# Reading an antibody interface with a nucleotidyltransferase domain

The target is a polymerase beta nucleotidyltransferase domain-containing protein from Myxococcia.

Target sequence: MDLPELERCLRETLHGFEDVRLALLFGSRAKGRAREGSDVDLAVDAPRAMLGAIGAKVSAAVGAEVDVVRLSEASIPLLRELIRDSLVVHEGTAGAGALWRSRTLALLETDGPWYDRMRDAWIASVARRGLTHGQ

Starting antibody Fv: VH: QVQLVQSGAEVKKPGSSVKVSCKASGYGIYFFTFNWVRQAPGQGLEWIGQIDPLLGTTNYNAKFQGRVTITVDKSTTTAYMELSSLRSEDTAVYFCAGGESVNPPDYLPYWGQGTTVTVSS VL: DIQMTQSPSSLSASVGDRVTITCKASQDIRSKLAWYQQKPGKAPKFLIYYASNLDWGVPDRFSGSGSGTDFTLTISSLQPEDFATYFCQQYRSLPYTFGQGTKLEIK

Computed backbone of the complex, before any changes:
């Protein structure tokens, strides 16, 4: 399934989910780097209780594994990727994508540099202590 | 997974002001929109207003326009509601409430414990 | 502003009873309606969003229905912990507005 066909399938499948306020396609498929068997990665603005139903319905429609994450819980690195490389595949209300983008850019402008400083301080601390676990 | 912790009870005289705080903590708080809701004794719930800390946008119930100011300190994830020119009918429990949706307005999944404000001469 | 009217204002019921509470909006809110439970001295507890979807961990004896202007909360078999006041809230538009509440008392 090529990207235009995948987008069409996602839009048709998600059309019935009014509680999904926004859905973004990201990852290798959105970047045009998908290989056979690549997962479909979705970031959604929806109640947490709906993620399972969204994932199951989309997976059945596209015939691939689907990873669904909540936009409200996305990490700073993920939010940077979404701003850079995502495609809007569903808006539950007009302008949902634009509002999310404005709020996310505001967040990244103020909290992105703070996150980078905290991460760098943690990495330096780990290097001094010799932490043996991967994260 | 948001927890909201509010400041303690206040006793105030008519004509004075009160400022209530609400500290948010937990996962997903980046997109949290703070709402203030009050409940007079034996009465229902009344929405006062909200703040979106990311865009700085405030919205107030017209009933309170001119008497209420809602602010946020993003560094501590703490919202404040200040109500001025207090009257005896402002005696109520004041709740902060909100959700972390990236697309407000929304329902209110998370509530603080409430702050009792008593206005009496 | 959208006015929300609940019925009844109060009711008495016994453990095991089926209870129905209604909420009517003064204009179309589609399904942008939430339900809350409140016990004396406590903050409201979120139960239902989008008129009919239960929040995580809410017992399945609770159910919601309706769209447009007429909505219903049903408790299929009352438990001792369900005696409380119930509020509906519209979130179609600001200002958010709540029903006046329905107090559910033990008979």

Antibody residues are labelled VH or VL and numbered sequentially along each chain; unlabelled residues are the target's. None of these antibodies has been made or assayed, so every structure and outcome is a prediction.

The site spans strand residues Arg21, Asp45 and Arg70, a helical face bearing Trp100, Arg103 and Leu107, and an acidic loop at Glu18 and Asp19. Initially, CDR-H1 and CDR-H2 lie against the helical face, CDR-H3 reaches the strands, and CDR-L2 meets the loop. Each mutant is compared with the parent sequence, the best design so far.

## 1. VH L54A + VH V102T + VL K32T

This mutant comes out behind in the prediction. VH Ala54 loses the leucine's contact with Leu107. VH Thr102 adds hydrogen bonds to Asp45 but gives up Leu71 and Ser72, while VL position 32 loses only a glancing contact with Thr93. Reduced nonpolar packing may be the cost.

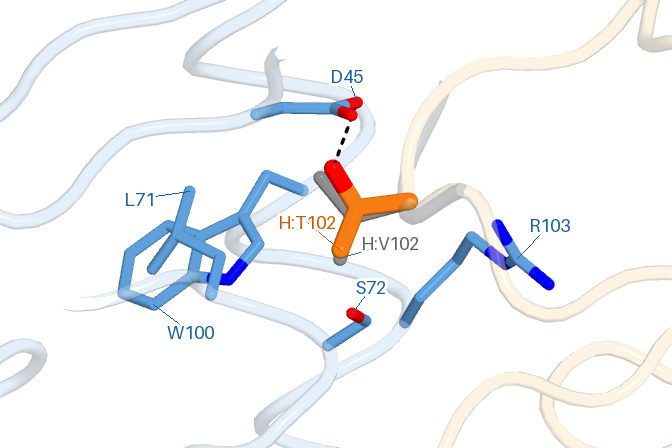
VH V102T near Asp45, Leu71 and Trp100, with the old side chain gray, the new one orange and target residues blue. Throughout, dashed lines are the polar contacts of just the one model drawn; the discussion ignores those that don't recur across predictions.

## 2. VH P105I + VL Y49V + VL R92L

The prediction puts this mutant ahead, making it the parent sequence. Framework residue VL Val49 rests against Pro47 as the tyrosine did, and neither other position steadily touches the target. Nearby, VH Pro104 gains Leu99 and VH Phe31 trades Leu107 for Trp100. The benefit may be indirect and cannot be assigned to one replacement.

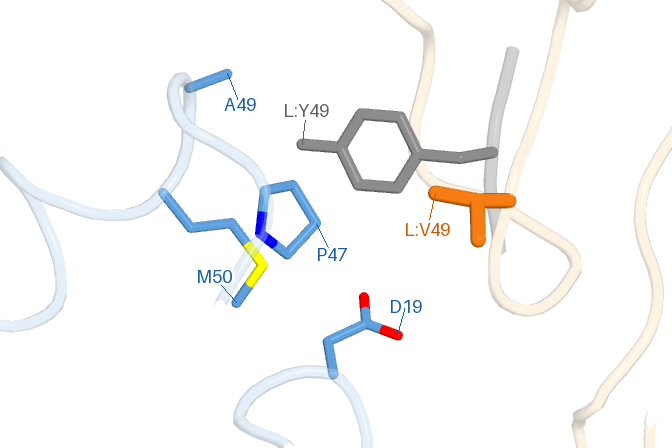
VL Y49V beside Pro47, Ala49 and Met50.

## 3. VH L55G + VH N103Y + VH Y107R

These replacements come out far behind, with no reliable predicted pose. VH Leu55 lay against Ser102 and Arg103, packing that glycine cannot supply. The other two positions only grazed the target, and any of the three changes could be responsible.

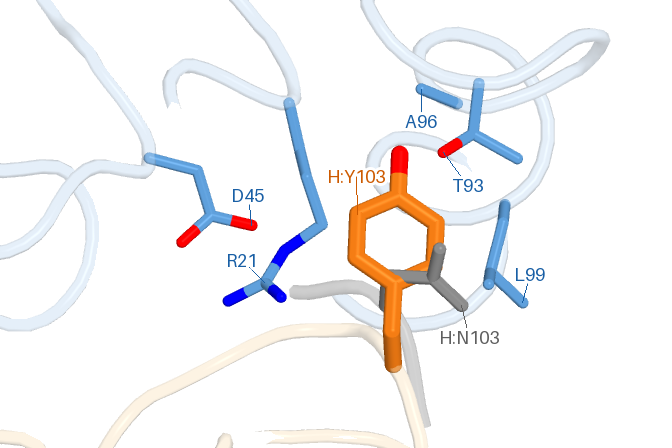
VH N103Y near Asp45, Thr93 and Ala96.

## 4. VH I29L

This replacement comes out ahead in the prediction and is carried forward. Neither isomer steadily contacts the target, but VH Tyr30 gains Ile76 and VH Phe31 gains Leu79 and Leu107. Moving the side-chain branch may reposition this version of CDR-H1.

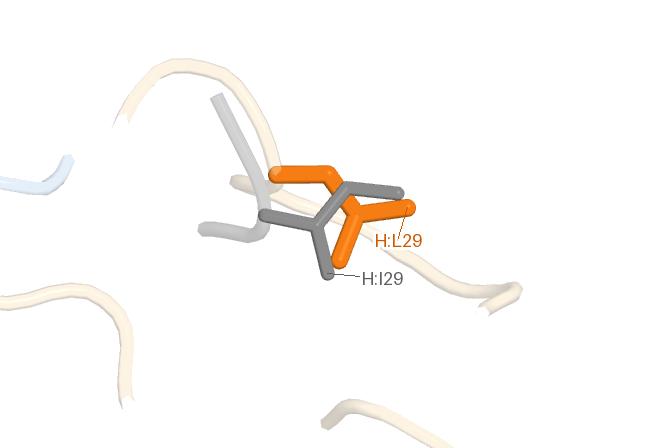
VH I29L, with no target residue close enough to draw.

## 5. VH V102N

Asparagine falls behind in the prediction. It keeps Asp45 and Trp100 and adds a hydrogen bond to the Ala96 backbone, but loses the valine's contact with Leu71 and backbone bond to Arg103. This partly hydrophobic spot seems to suit valine better than a polar amide.

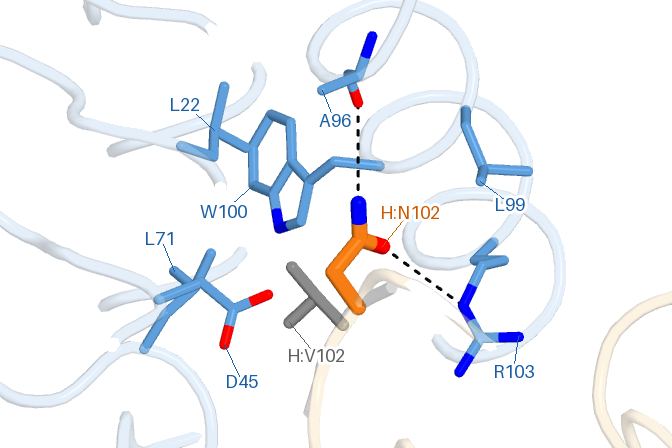
VH V102N among Asp45, Leu71, Ala96 and Trp100.

## 6. VH F31L + VH L55F + VL Y96L

This combination comes out ahead in the prediction and becomes the parent sequence. The pose shifts: VH Leu31 touches just Leu71 and Ser72, giving up the phenylalanine's reach to Leu79, Trp100, Arg103 and Leu107. VH Tyr30 now meets Leu79 and hydrogen-bonds to Trp100 and the Leu71 backbone. VH Phe55 keeps Arg103 and trades Ser102 for Ala106; VL position 96 has no steady contact either way. The smaller leucine may make room for the tyrosine, though its contribution is not isolated.

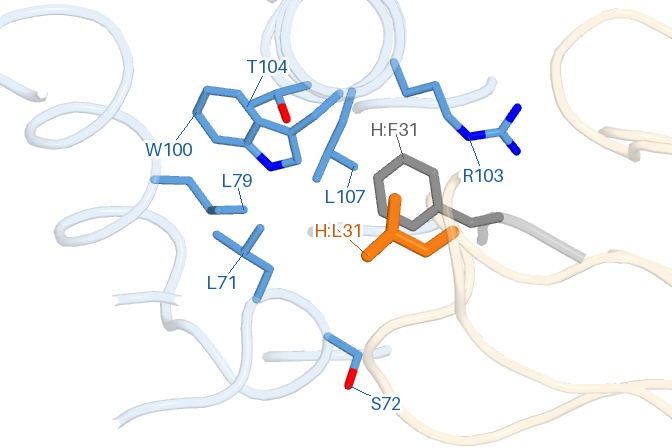
VH F31L near Leu71, Ser72, Trp100 and Arg103.

## 7. VH L54Y + VH S101N + VL K32F

The prediction leaves this mutant far behind. VH Tyr54 adds Ala106, but VH Asn101 merely touches Arg21, where serine hydrogen-bonded to both Arg21 and Asp45. VL Lys32 forms salt bridges with Glu18 and Asp19 in the parent sequence, which phenylalanine cannot. These polar losses probably outweigh the added packing.

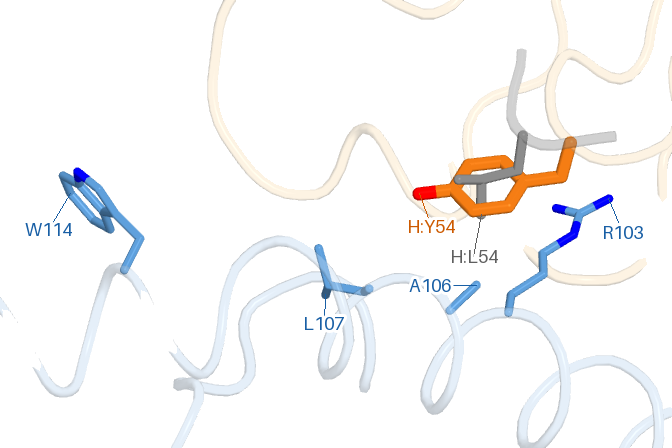
VH L54Y beside Arg103, Ala106 and Leu107.

## 8. VH Y30R + VH S101D + VH Y107F

This trio finishes far behind, and the prediction settles on no dependable pose. VH Arg30 removes the ring lying against Leu79, Arg103, Thr104 and Leu107, while VH Asp101 puts a charge where serine bonded to Asp45. Either seems more disruptive than removing a hydroxyl from VH Tyr107, beside Pro47.

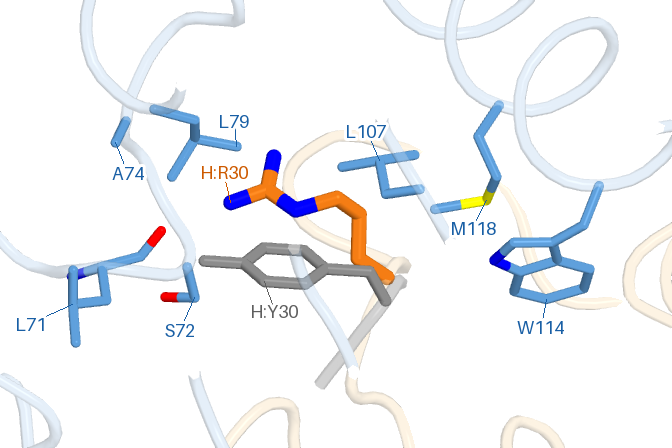
VH Y30R laid onto the parent sequence's pose, near Leu71, Leu79 and Leu107.

## 9. VH V102A + VH Y107F + VL Y50E

Together these come out far behind in the prediction. VH Ala102 touches only Arg103, losing the valine's hold on Ala96, Leu99, Trp100 and Asp45. VH Phe107 retains Pro47. VL Glu50 replaces a ring covering Glu18, Asp19 and Met50 with a negative charge beside two others. Lost packing and repulsion plausibly both contribute.

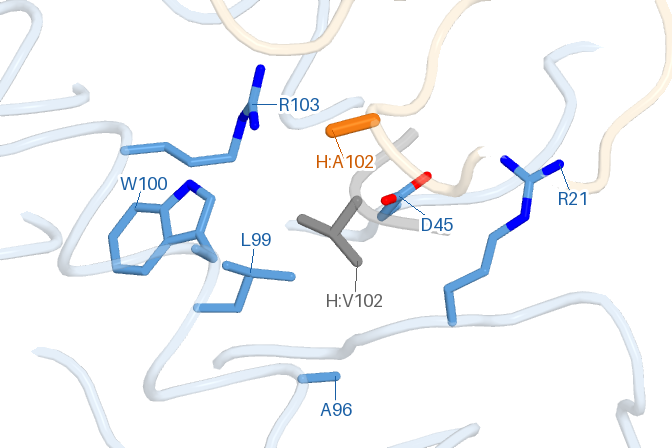
VH V102A near Leu99, Trp100 and Arg103.

## 10. VH S101D

On its own, aspartate comes out behind in the prediction. It makes a salt bridge with Arg21 but sits close to the like charge of Asp45, and VL Lys32 loses Glu18. Serine's small, neutral hydroxyl can bond to both oppositely charged neighbours, which probably explains its advantage.

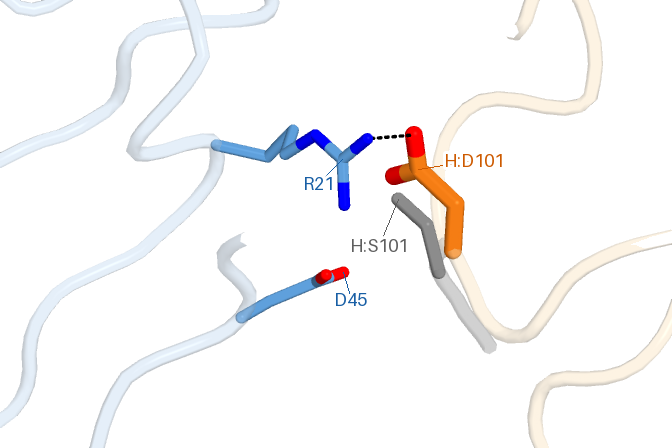
VH S101D beside Arg21 and Asp45.

## 11. VH L29F + VH E100D + VL V49Y

The predicted result is far behind, without a trustworthy pose. VH Glu100 paired with Arg70 and touched Ser72, and the shorter aspartate may struggle to reach. Added bulk in CDR-H1 or beside Pro47 could also matter.

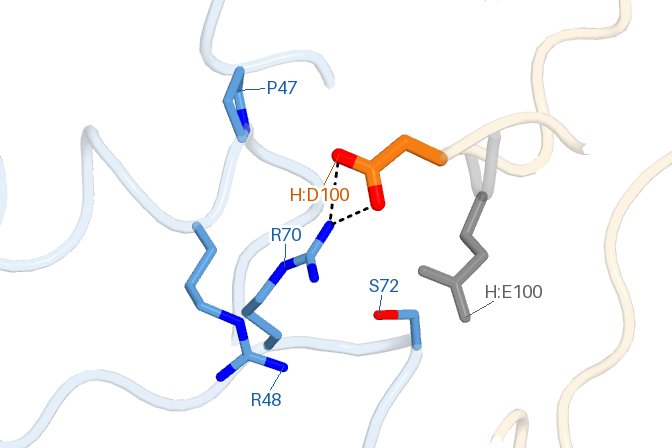
VH E100D near Arg70 and Ser72.

## 12. VH G28F

This mutant comes out about level in the prediction, so the parent sequence stays. Glycine only brushed Ser72, whereas phenylalanine reaches Ile76, Leu107 and Asp111. The contacts do not explain why this brings no gain.

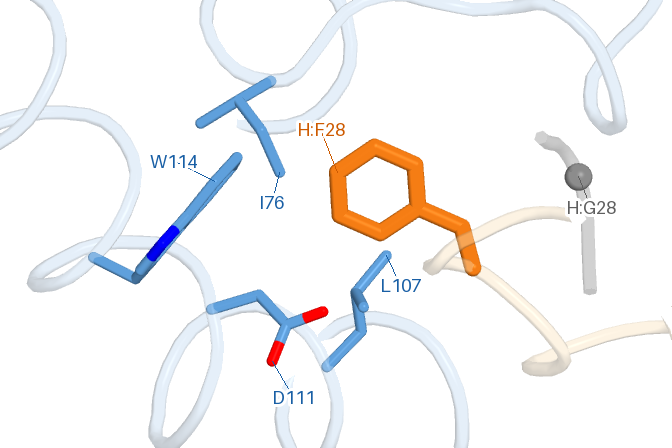
VH G28F near Ile76, Leu107 and Asp111, with the old binder laid onto the new pose.

## 13. VH L29V + VH Y107G + VH Y110M

Here the prediction places the mutant far behind. VH Gly107 abandons Pro47, VH Met110 loses a faint contact with Arg48, and VH position 29 still has no steady partner. VH Val102 also loses Leu99 and VH Asn103 its packing against Thr93, suggesting that the tyrosines may help support CDR-H3.

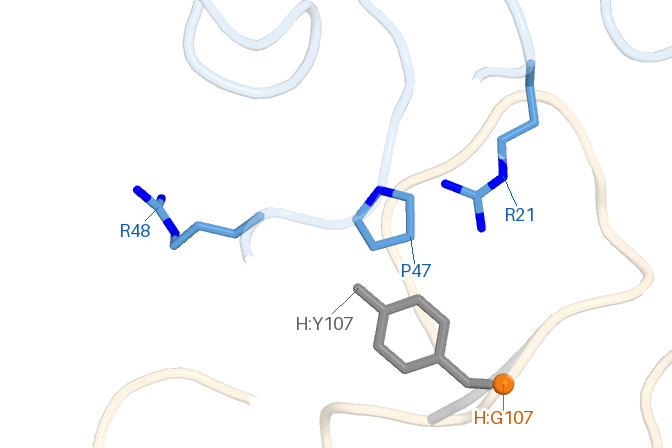
VH Y107G near Arg21, Pro47 and Arg48.

## 14. VL N53F

The prediction is roughly a tie, and the replacement is not kept. Asparagine touched Met50; phenylalanine adds Ala49 and Ala53, and VL Asp55 gains a salt bridge with Arg48. This edge apparently tolerates a ring without rewarding it.

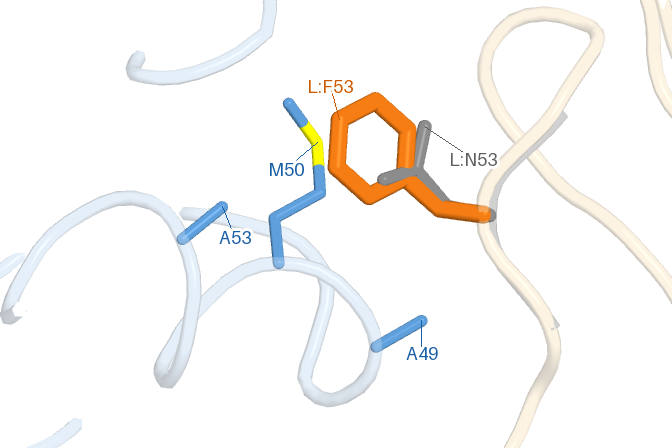
VL N53F beside Ala49, Met50 and Ala53.

## 15. VH L29I + VH L31W + VL V49Y

This set lands far behind in the prediction. The pose shifts, with VH Trp31 leaving Leu71 for Trp100 and Arg103, while VH Tyr30 loses its hydrogen bonds to Trp100 and the Leu71 backbone. VL Tyr49 adds Met50, and VH Ile29 has no steady contact. The bulky indole may be displacing VH Tyr30.

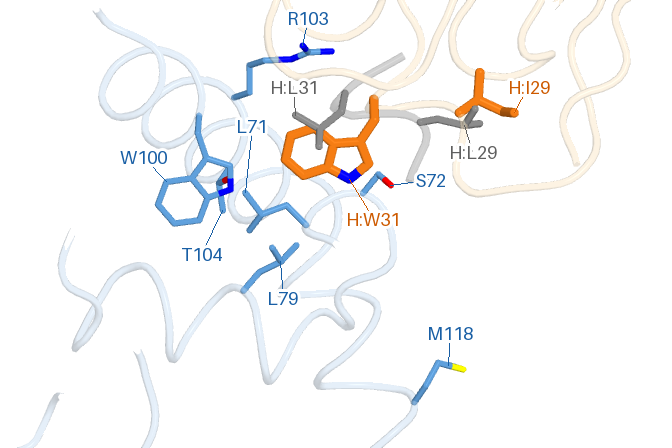
VH L31W and VH L29I, with Leu71, Trp100 and Arg103 nearby.

## 16. VH L29I

Alone, this reversion comes out about even in the prediction and is not adopted. Neither side chain steadily contacts the target, though VH Tyr30 gains packing against Leu71. Leucine's earlier advantage therefore seems to depend on context, and mutant 15's setback probably involves its other replacements.

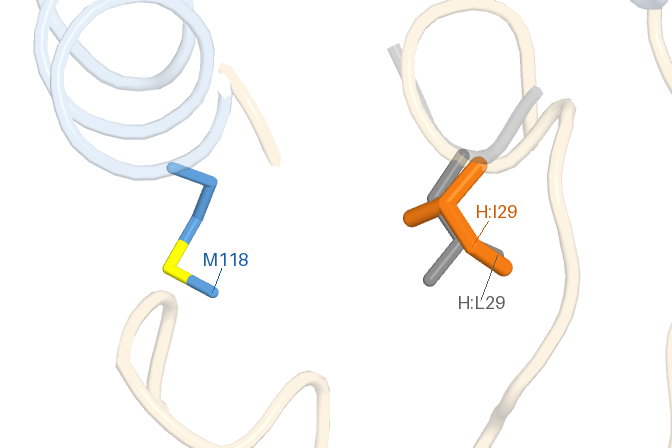
VH L29I near Met118.

## What this target wants from a binder

The best design is mutant 6, far ahead of the start in the prediction and with a confidently modelled interface. It carries VH I29L + F31L + L55F + P105I and VL Y49V + R92L + Y96L.

Final sequence: VH: QVQLVQSGAEVKKPGSSVKVSCKASGYGLYLFTFNWVRQAPGQGLEWIGQIDPLFGTTNYNAKFQGRVTITVDKSTTTAYMELSSLRSEDTAVYFCAGGESVNPIDYLPYWGQGTTVTVSS VL: DIQMTQSPSSLSASVGDRVTITCKASQDIRSKLAWYQQKPGKAPKFLIVYASNLDWGVPDRFSGSGSGTDFTLTISSLQPEDFATYFCQQYLSLPLTFGQGTKLEIK

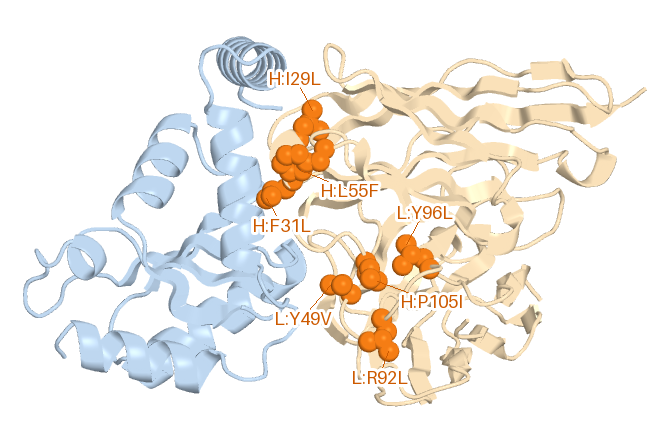
The whole final complex, with the target pale blue, the binder pale orange and side chains that differ from the start as orange spheres.

On the helical face, the predictions favor VH Tyr30, which both packs and hydrogen-bonds, next to a modestly sized VH Leu31. VH Leu54 and VH Phe55 cover Arg103, while VH Asp52 pairs with its charge.

In CDR-H3, single replacements give the clearest preferences: a small, neutral hydroxyl at VH position 101 between Arg21 and Asp45, and a compact hydrophobe at VH position 102 against Leu99 and Trp100. VH Glu100 and VH Asp106 supply acidic partners for Arg70 and Arg21, and VH Tyr107 covers Pro47. The acidic loop is met by VL Arg30, VL Lys32, VL Tyr50 and VL Tyr91.

The predictions argue against an acid at VH position 101 or an amide at VH position 102. Less certainly, because these changes came in combinations, they disfavor losing the rings at VH positions 30 and 107, enlarging VH position 31, and removing positive or adding negative charge near Glu18 and Asp19. Extra aromatic contact at VH position 28 or VL position 53 brings no clear predicted benefit.